# A nanobody against a Bacteroidota peptidase M15A domain

A lone cysteine lay on a strand of the site, amid a largely polar surface rich in acidic residues. It belonged to the target, a peptidase M15A C-terminal domain-containing protein from Bacteroidota, possibly represented here by a single domain. All structures and outcomes described here were computed, and none was measured.

Target sequence: MSKLGTYFTLEELTITNENIDNTPGDLAKQKLKALVKNLLDPVRKMYGFPICVNSGFRTLAVNKAIGGATKPISQHTKGEAADLECADNAKLFYLIRDNFDYDQLIWEEGNNLQPDWVHVSYKTKGNRKQILKFKNKKQVSFTQKLEL

Starting nanobody (VHH): QVQLQESGGGLVQPGSSLRLSCAASGFNFERSNMHWVRQAPGKGPEWVSIIHPLTGTANYATSVKGRFSISRDNPSKTLYLQMNSLRPEDSAVYYCARRNHGYGGKYLGGGYDYRGQGTQVTVSS

Structure prediction before any mutation:
């Protein structure tokens, strides 16, 4: 396995369920290395428990096949983003929000207590620290209300 | 098409062990995160565990950590849950599931696009 840092490998950051080649180019590899070293590894270290990567880098072909964002093009296609899940996705989300520099942090699907996964992105310059919530693939107002 | 079939449940005494199996077909099991989820009467679904297809990295709910062990055999497309030191609180229908990570796929609620019919585990105190 090709490590990108202490806790993450190139192989797990390029996993796809699609039967399509998902090999990153050199620039995308650089971006994945920066993502891991500056965000994912420190996050994993602070969280203290395993974090699974559901999706990292996507070629344009993989992104198209899964219906990923095209306007603007998904940061996954640039090697700048990862979709994460763990034992407590909400805890992971808030830990990242409160302690780290990121470009986007997204509460993906789920309910008001737990997202189904956490999307995070990182740029070496110009991080927006943008917090979003998505439901049914559309941006919605972020709320902390409990859905009981 | 996509099929998930759980087995191995039963009625047992507290402190017992059970091993659940999940047979998968109709999708790239070897490229999918796989989960165990359980649902007790009158409660919503509770996530139990995840296993990554490539790294074998596993996570567990706090309520089962140290007692349950998730594993997979990619060649046979089979997911397992070893449950040790069972407690009455573990009584539930247990499902294996695949989480929906594609935007073009079907969304079945709770973050899963497929789950099986489940297998009943009952721990009688």
């Amino acid at each position: 396995m090709s490590k990108l840092g202490t806790y993450f490998t190139l192989e797990e950051l390029t996993i796809t369920n699609e039967n399509i080649d998902n090999t990153p180019g050199d620039l995308a590899k650089q971006k994945l290395k920066a993502l891991v070293k500056n965000l994912l590894d420190p996050v994993r270290k602070m969280y203290g428990f395993p974090i699974c990567v559901n999706s990292g880098f996507r070629t344009l072909a993989v992104n198209k096949a899964i219906g990923g964002a095209t306007k603007p093009i998904s940061q996954h296609t640039k090697g700048e983003a990862a979709d994460l899940e763990c034992a407590d996705n909400a805890k992971l989300f808030y830990l990242i929000r409160d302690n780290f520099d990121y470009d986007q942090l997204i509460w993906e699907e789920g309910n008001n207590l737990q997202p189904d996964w956490v999307h995070v992105s990182y740029k070496t310059k110009g991080n927006r620290k943008q917090i979003l919530k998505f439901k049914n693939k559309k941006q919605v107002s972020f709320t902390q209300k409990l859905e009981l | 098409q996509v099929q998930l079939q759980e087995s191995g449940g039963g009625l047992v005494q507290p402190g017992s062990s059970l091993r659940l199996s999940c047979a998968a077909s109709g999708f790239n099991f070897e490229r999918s995160n796989m989960h165990w989820v359980r649902q007790a009467p009158g409660k919503g679904p509770e996530w139990v565990s995840i296993i990554h297809p490539l790294t074998g990295t596993a996570n567990y709910a706090t309520s089962v950590k140290g007692r349950f062990s998730i594993s997979r055999d990619n060649p046979s497309k089979t997911l397992y849950l070893q449950m040790n030191s069972l407690r009455p609180e573990d009584s539930a229908v247990y499902y294996c599931a695949r989480r929906n990570h594609g935007y073009g796929g079907k969304y079945l609620g709770g973050g899963y696009d497929y789950r099986g019919q489940g297998t009943q585990v009952t721990v009688s105190s």

Numbering runs sequentially along each chain, without an antibody scheme. At the start, binder I50 and H52 of CDR2 rested against that cysteine, target C52. Binder H35 of CDR1 hydrogen-bonded to target E85, while binder R99 of CDR3 formed salt bridges with target E85 and D116. Each trial made replacements in the incumbent, the best design up to that point.

## Trial 1

Replacing Y with M at position 107 and G with L at position 111 had a negative predicted effect. In CDR3, Y107 had leaned on target E109, and both it and the G111 backbone had hydrogen-bonded to target D116. The variant could not be placed reliably. Losing the hydroxyl or crowding the glycine position may have disturbed the bonds to that aspartate.

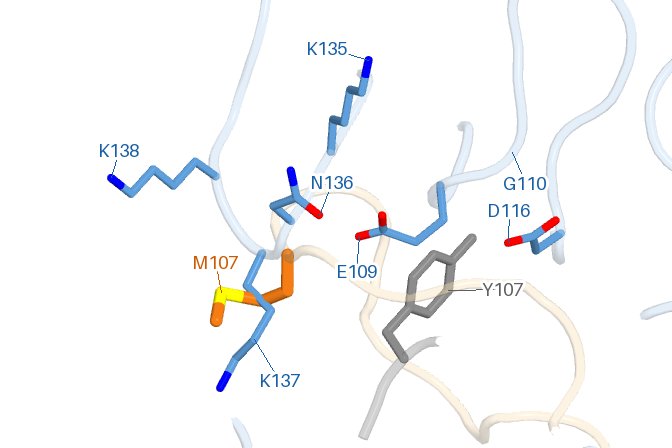
Y to M at position 107, laid onto the earlier pose near target E109 and D116, with the old side chain gray, the new orange and target residues blue. Only one of the repeated predictions is pictured each time, with dashes for its possible hydrogen bonds; the discussion ignores those that don't recur across predictions.

## Trial 2

With T to I at position 55, A to T at position 58 and G to S at position 110, predicted binding was essentially unchanged. All three were peripheral. Binder I55 grazed target T9 as well as E12, T58 lost a faint contact with target P50, and S110 only brushed target D116, as the glycine had.

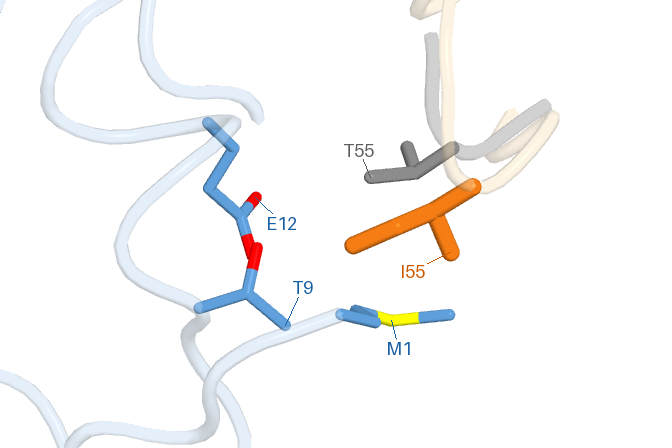
T to I at position 55, beside target T9 and E12.

## Trial 3

Y to Q at position 103 and G to K at position 110 had a neutral predicted effect. The CDR3 tyrosine had hydrogen-bonded to target E108 and lain against W117 and K137, whereas the glutamine settled on target I66. Binder K110 found no stable partner. The new contact may have offset those lost.

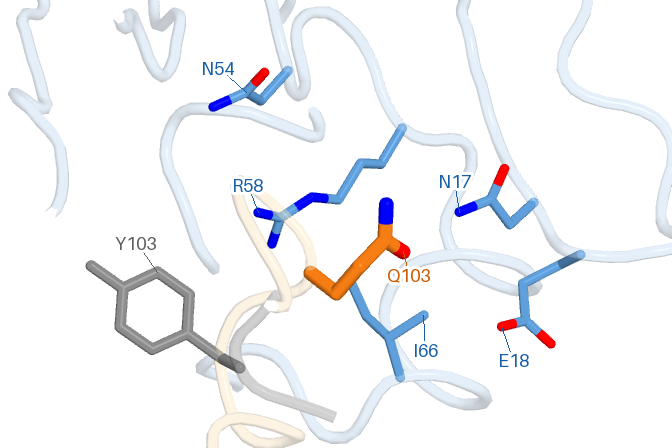
Y to Q at position 103, with the old binder laid onto the new pose near target N54, R58 and I66.

## Trial 4

T to R at position 55 left the modelled interface about as good as before. Where threonine had skimmed target E12, the arginine formed a salt bridge with it and hydrogen-bonded to the target Y7 backbone. At the edge of an interface, such bonds may only repay the cost of desolvating and ordering a long side chain.

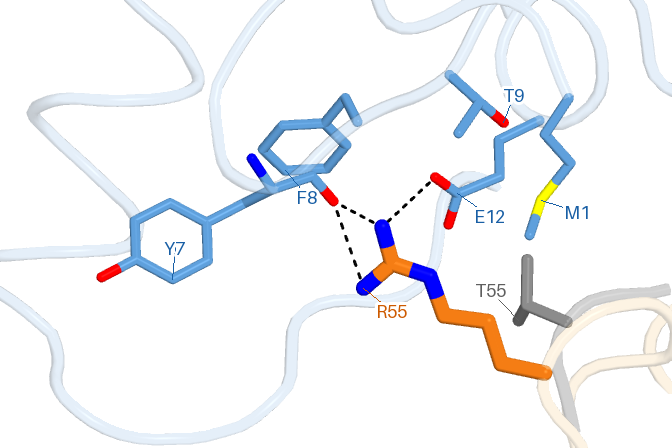
T to R at position 55, with target Y7, T9 and E12.

## Trial 5

S to G at position 32 and G to V at position 111 were together predicted to impair binding. Binder S32 in CDR1 had scarcely reached target N17, while the G111 backbone had bonded to target D116. No dependable arrangement emerged for the variant. Both bulky replacements of G111 had now fared alike, suggesting a need for glycine's size or flexibility, although neither was tested alone.

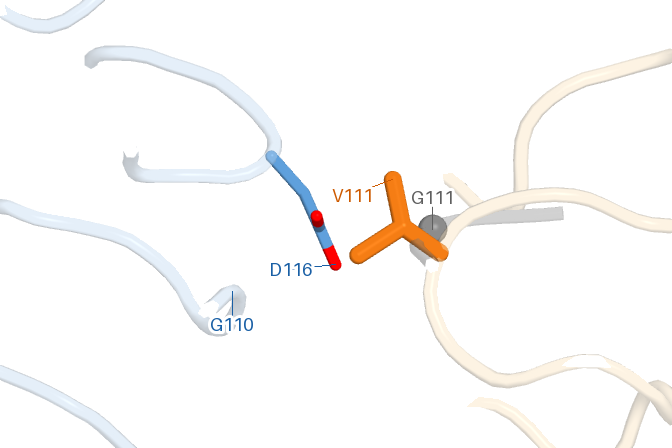
G to V at position 111, laid onto the earlier pose beside target G110 and D116.

## Trial 6

L to G at position 54 made no appreciable difference to predicted binding. The CDR2 leucine had rested on target E11 and E12, and glycine kept neither contact. Binder H52 now reached E12, and binder N33 and R99 gained hydrogen bonds, perhaps in compensation.

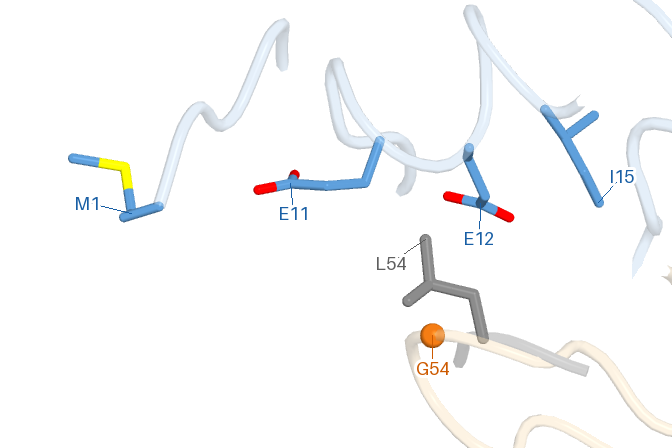
L to G at position 54, near target E11, E12 and I15.

## Trial 7

The modelled interface held level with Y to F at position 103 and G to T at position 104. Phenylalanine, lacking a hydroxyl to offer target E108, moved to target I66, while T104 lost the backbone hydrogen bond that glycine had made with I66. The loop apparently traded one hold on that helix residue for another.

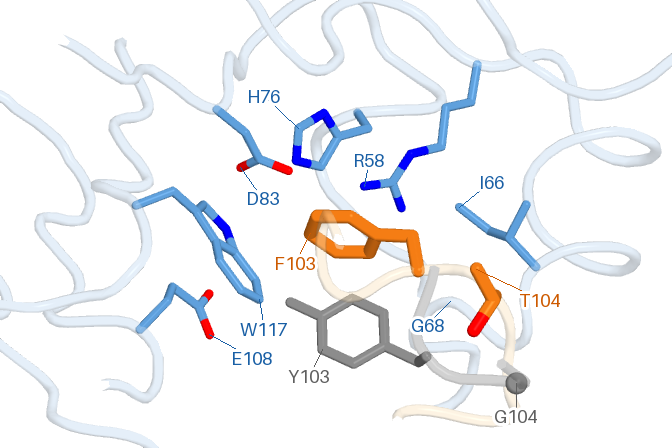
Y to F at position 103 and G to T at position 104, among target I66, E108 and W117.

## Trial 8

H to Y at position 52, N to M at position 59 and G to V at position 104 were predicted neither to improve nor to impair binding. Binder Y52 kept a ring against target C52. Binder M59 exchanged a hydrogen bond to the target P50 backbone for contact with A87, and binder V104 touched target I66 without the former backbone bond. Swapping these polar contacts for nonpolar ones brought no net gain, and the starting design remained the incumbent.

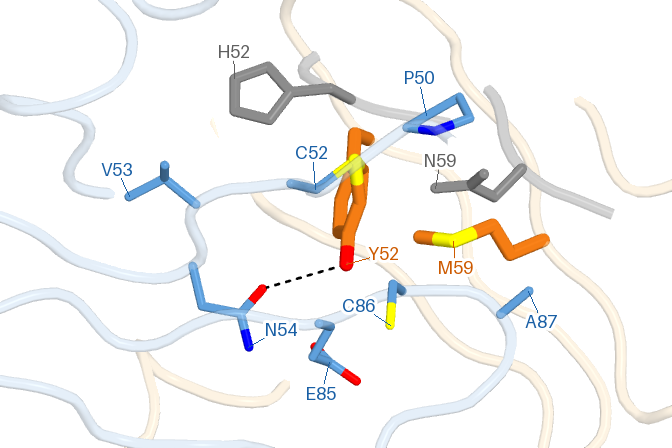
H to Y at position 52 and N to M at position 59, with target P50, C52 and A87.

## Trial 9

With N to K at position 28, H to K at position 101 and G to K at position 104, the modelled interface improved. In CDR1, K28 lay against target N19, where asparagine had only brushed N17. In CDR3, K101 kept the histidine's contact with target N54 and added a hydrogen bond to its backbone. Binder K104 bonded to the backbone of target K64 instead of I66, and touched G67.

Lysine can reach distant carbonyls, and its charge plausibly suited the acidic site, though no new salt bridge appeared. The credit could not be divided, and all three replacements were carried forward.

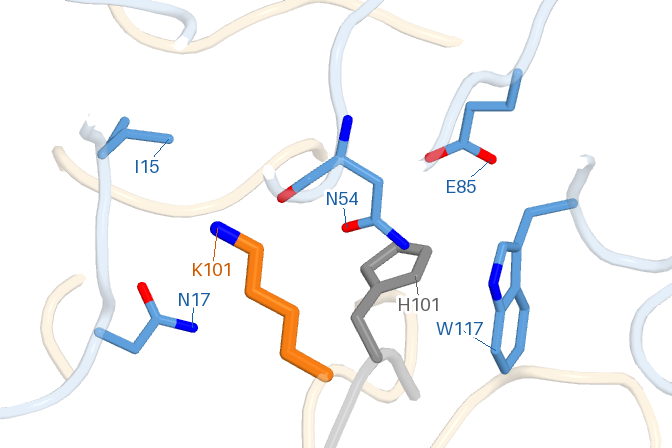
H to K at position 101, near target N17, N54 and E85.

## Trial 10

A to T at position 58 and N to A at position 100 had a strongly positive predicted effect. Binder residue 58 stayed in marginal contact with target P50. Binder N100 had only grazed target N54 and W117, but A100 hydrogen-bonded to N54 through its backbone. Elsewhere, the binder G105 backbone gained a bond to target K137, and binder Y103 reached target G68.

A smaller side chain may have let CDR3 seat more closely. T58 had been part of a neutral variant in trial 2, which pointed toward the alanine without isolating it. Both entered the incumbent.

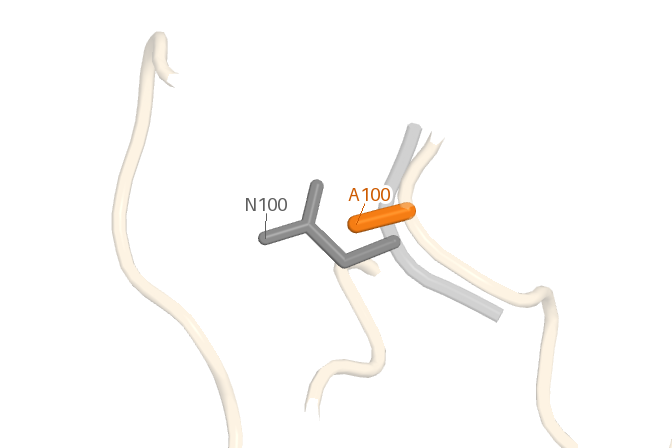
N to A at position 100, with no target residue near enough to be drawn.

## Trial 11

The modelled interface deteriorated sharply with Y to P at position 103. In the incumbent, Y103 lay over target G67 and G68, and its backbone hydrogen-bonded to target I66 and K137. The proline variant had no trustworthy placement. Proline lacks an amide hydrogen and restricts the main chain, either of which could have broken this arrangement.

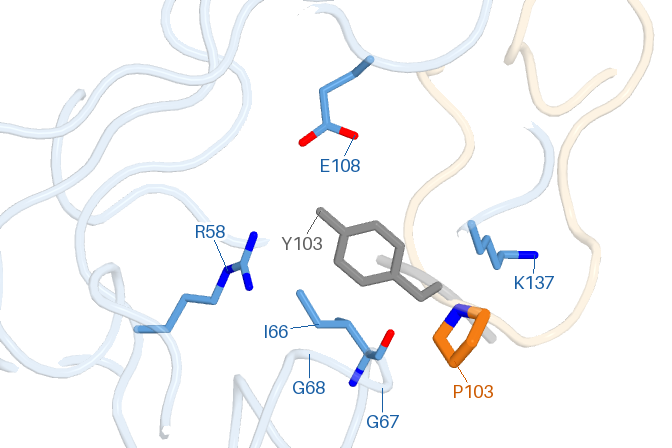
Y to P at position 103, with target I66, G67, G68 and K137.

## Trial 12

E to I at position 30, N to F at position 59 and K to W at position 104 were predicted to impair binding severely. Binder I30 lost a faint contact with target I15. Binder F59 spread over target P50, C52, C86 and A87 but gave up the hydrogen bond to the P50 backbone. Binder K104 had bonded to the backbones of target A65 and I66, whereas tryptophan turned to target K137. Releasing the helix was a plausible cost, though the other replacements may have contributed.

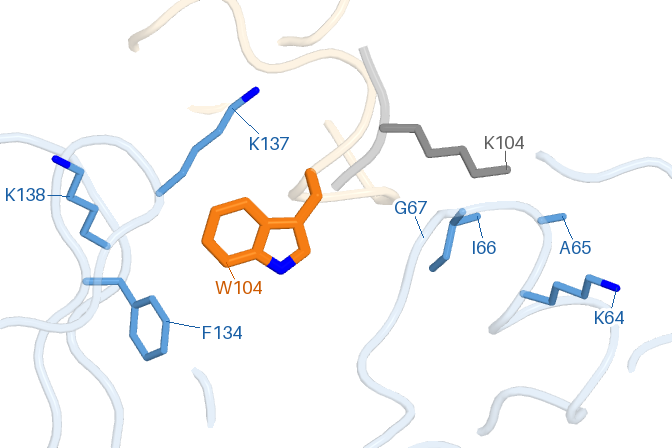
K to W at position 104, with target A65, I66, G67 and K137.

## Trial 13

For Y to G at position 103, the predicted effect was strongly negative. Glycine kept the backbone bond to target K137 but lost I66, G67 and G68, and binder K104, G105 and Y107 also shed contacts. A substantial side chain here probably braced the loop. Glutamine and phenylalanine had been tolerated in the starting background, so tyrosine was not necessarily the only option.

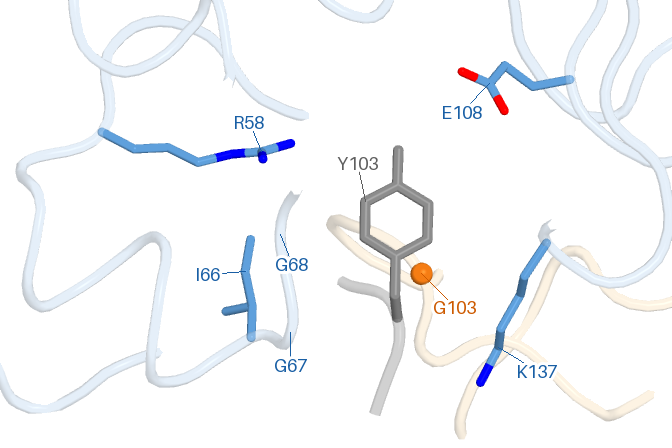
Y to G at position 103, near target I66, G67, G68 and K137.

## Trial 14

After L to V at position 54, N to F at position 59 and A to N at position 100, the modelled interface deteriorated. Valine preserved the leucine's contacts with target E11 and I15, while F59 again forfeited the bond to target P50. The restored N100 kept its backbone bond to target N54, so that bond did not require alanine. Either the loss at position 59 or looser CDR3 contacts with target E85, G68 and W117 could have been responsible.

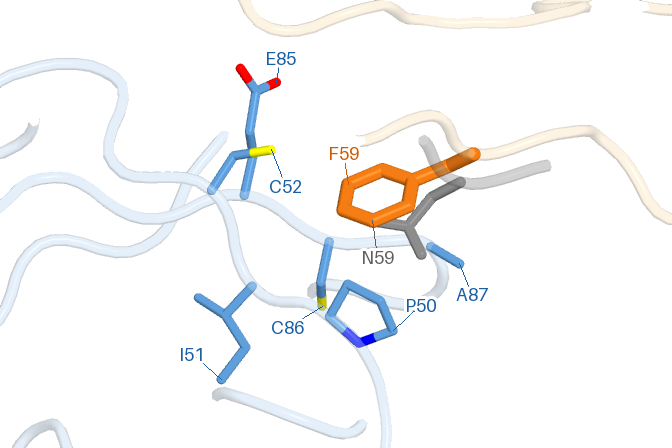
N to F at position 59, beside target P50, C52 and C86.

## Trial 15

Y to L at position 107 was predicted to improve binding greatly. Leucine retained the tyrosine's contacts with target E109 and K137 but left W117. Binder Y103 shifted away from target G67 and G68 and hydrogen-bonded to target E108 and E109. The smaller residue probably made room for its neighbour's ring beside these glutamates. This replacement came alone, so the gain was its own, and it was kept. It also cast more suspicion on L111 than on M107 in trial 1, although the backgrounds differed.

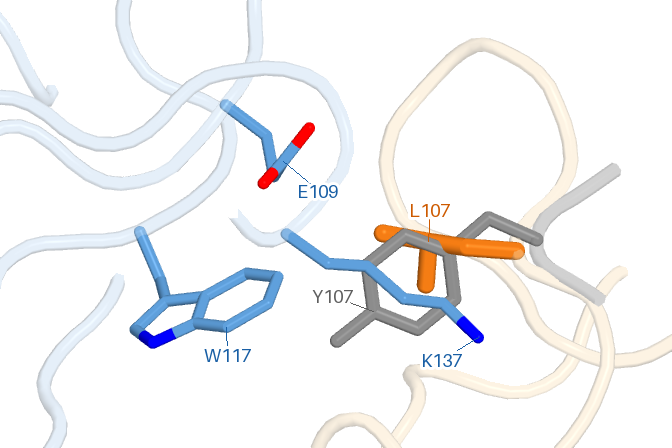
Y to L at position 107, with target E109, W117 and K137.

## The resulting design

The best design came from trial 15 and carried K28, T58, A100, K101, K104 and L107. Its interface was confidently modelled, and its predicted binding was far better than that of the start.

Final sequence: QVQLQESGGGLVQPGSSLRLSCAASGFKFERSNMHWVRQAPGKGPEWVSIIHPLTGTTNYATSVKGRFSISRDNPSKTLYLQMNSLRPEDSAVYYCARRAKGYKGKLLGGGYDYRGQGTQVTVSS

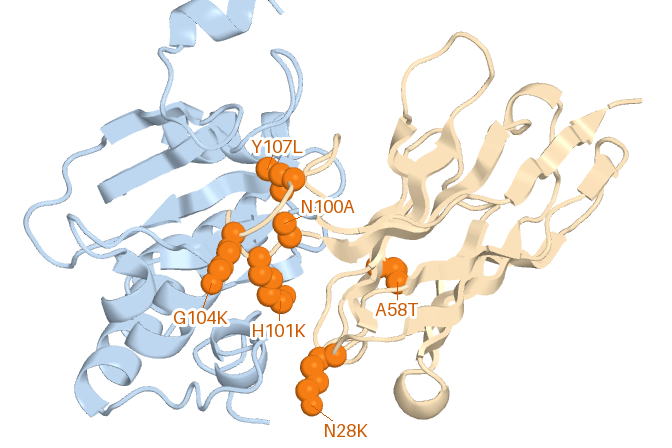
The whole final complex, with the target pale blue, the binder pale orange and side chains that differ from the start as orange spheres.

## What this target wants

The predictions favored a polar core, with binder N33, H35 and R99 around target E85, flanked by binder I50 and a ring at position 52 over target C52. Binder R31 and S32 held the target loop around N17. Near target N54, they favored a small residue at binder position 100 and a long hydrogen-bond donor at 101, along with lysine at 104 against the target helix, though these preferences came from combined replacements.

The clearest predicted preference was for leucine at binder position 107, with Y103 lying among target E108, E109, W117 and K137. The predictions argued against proline or glycine at binder position 103 and, less directly, against bulk at 111, tryptophan at 104 and phenylalanine at 59. Adding or removing contacts at binder positions 54 and 55 mattered little, whereas the favored designs kept CDR3 hydrogen-bonded through its backbone to target N54, I66, D116 and K137.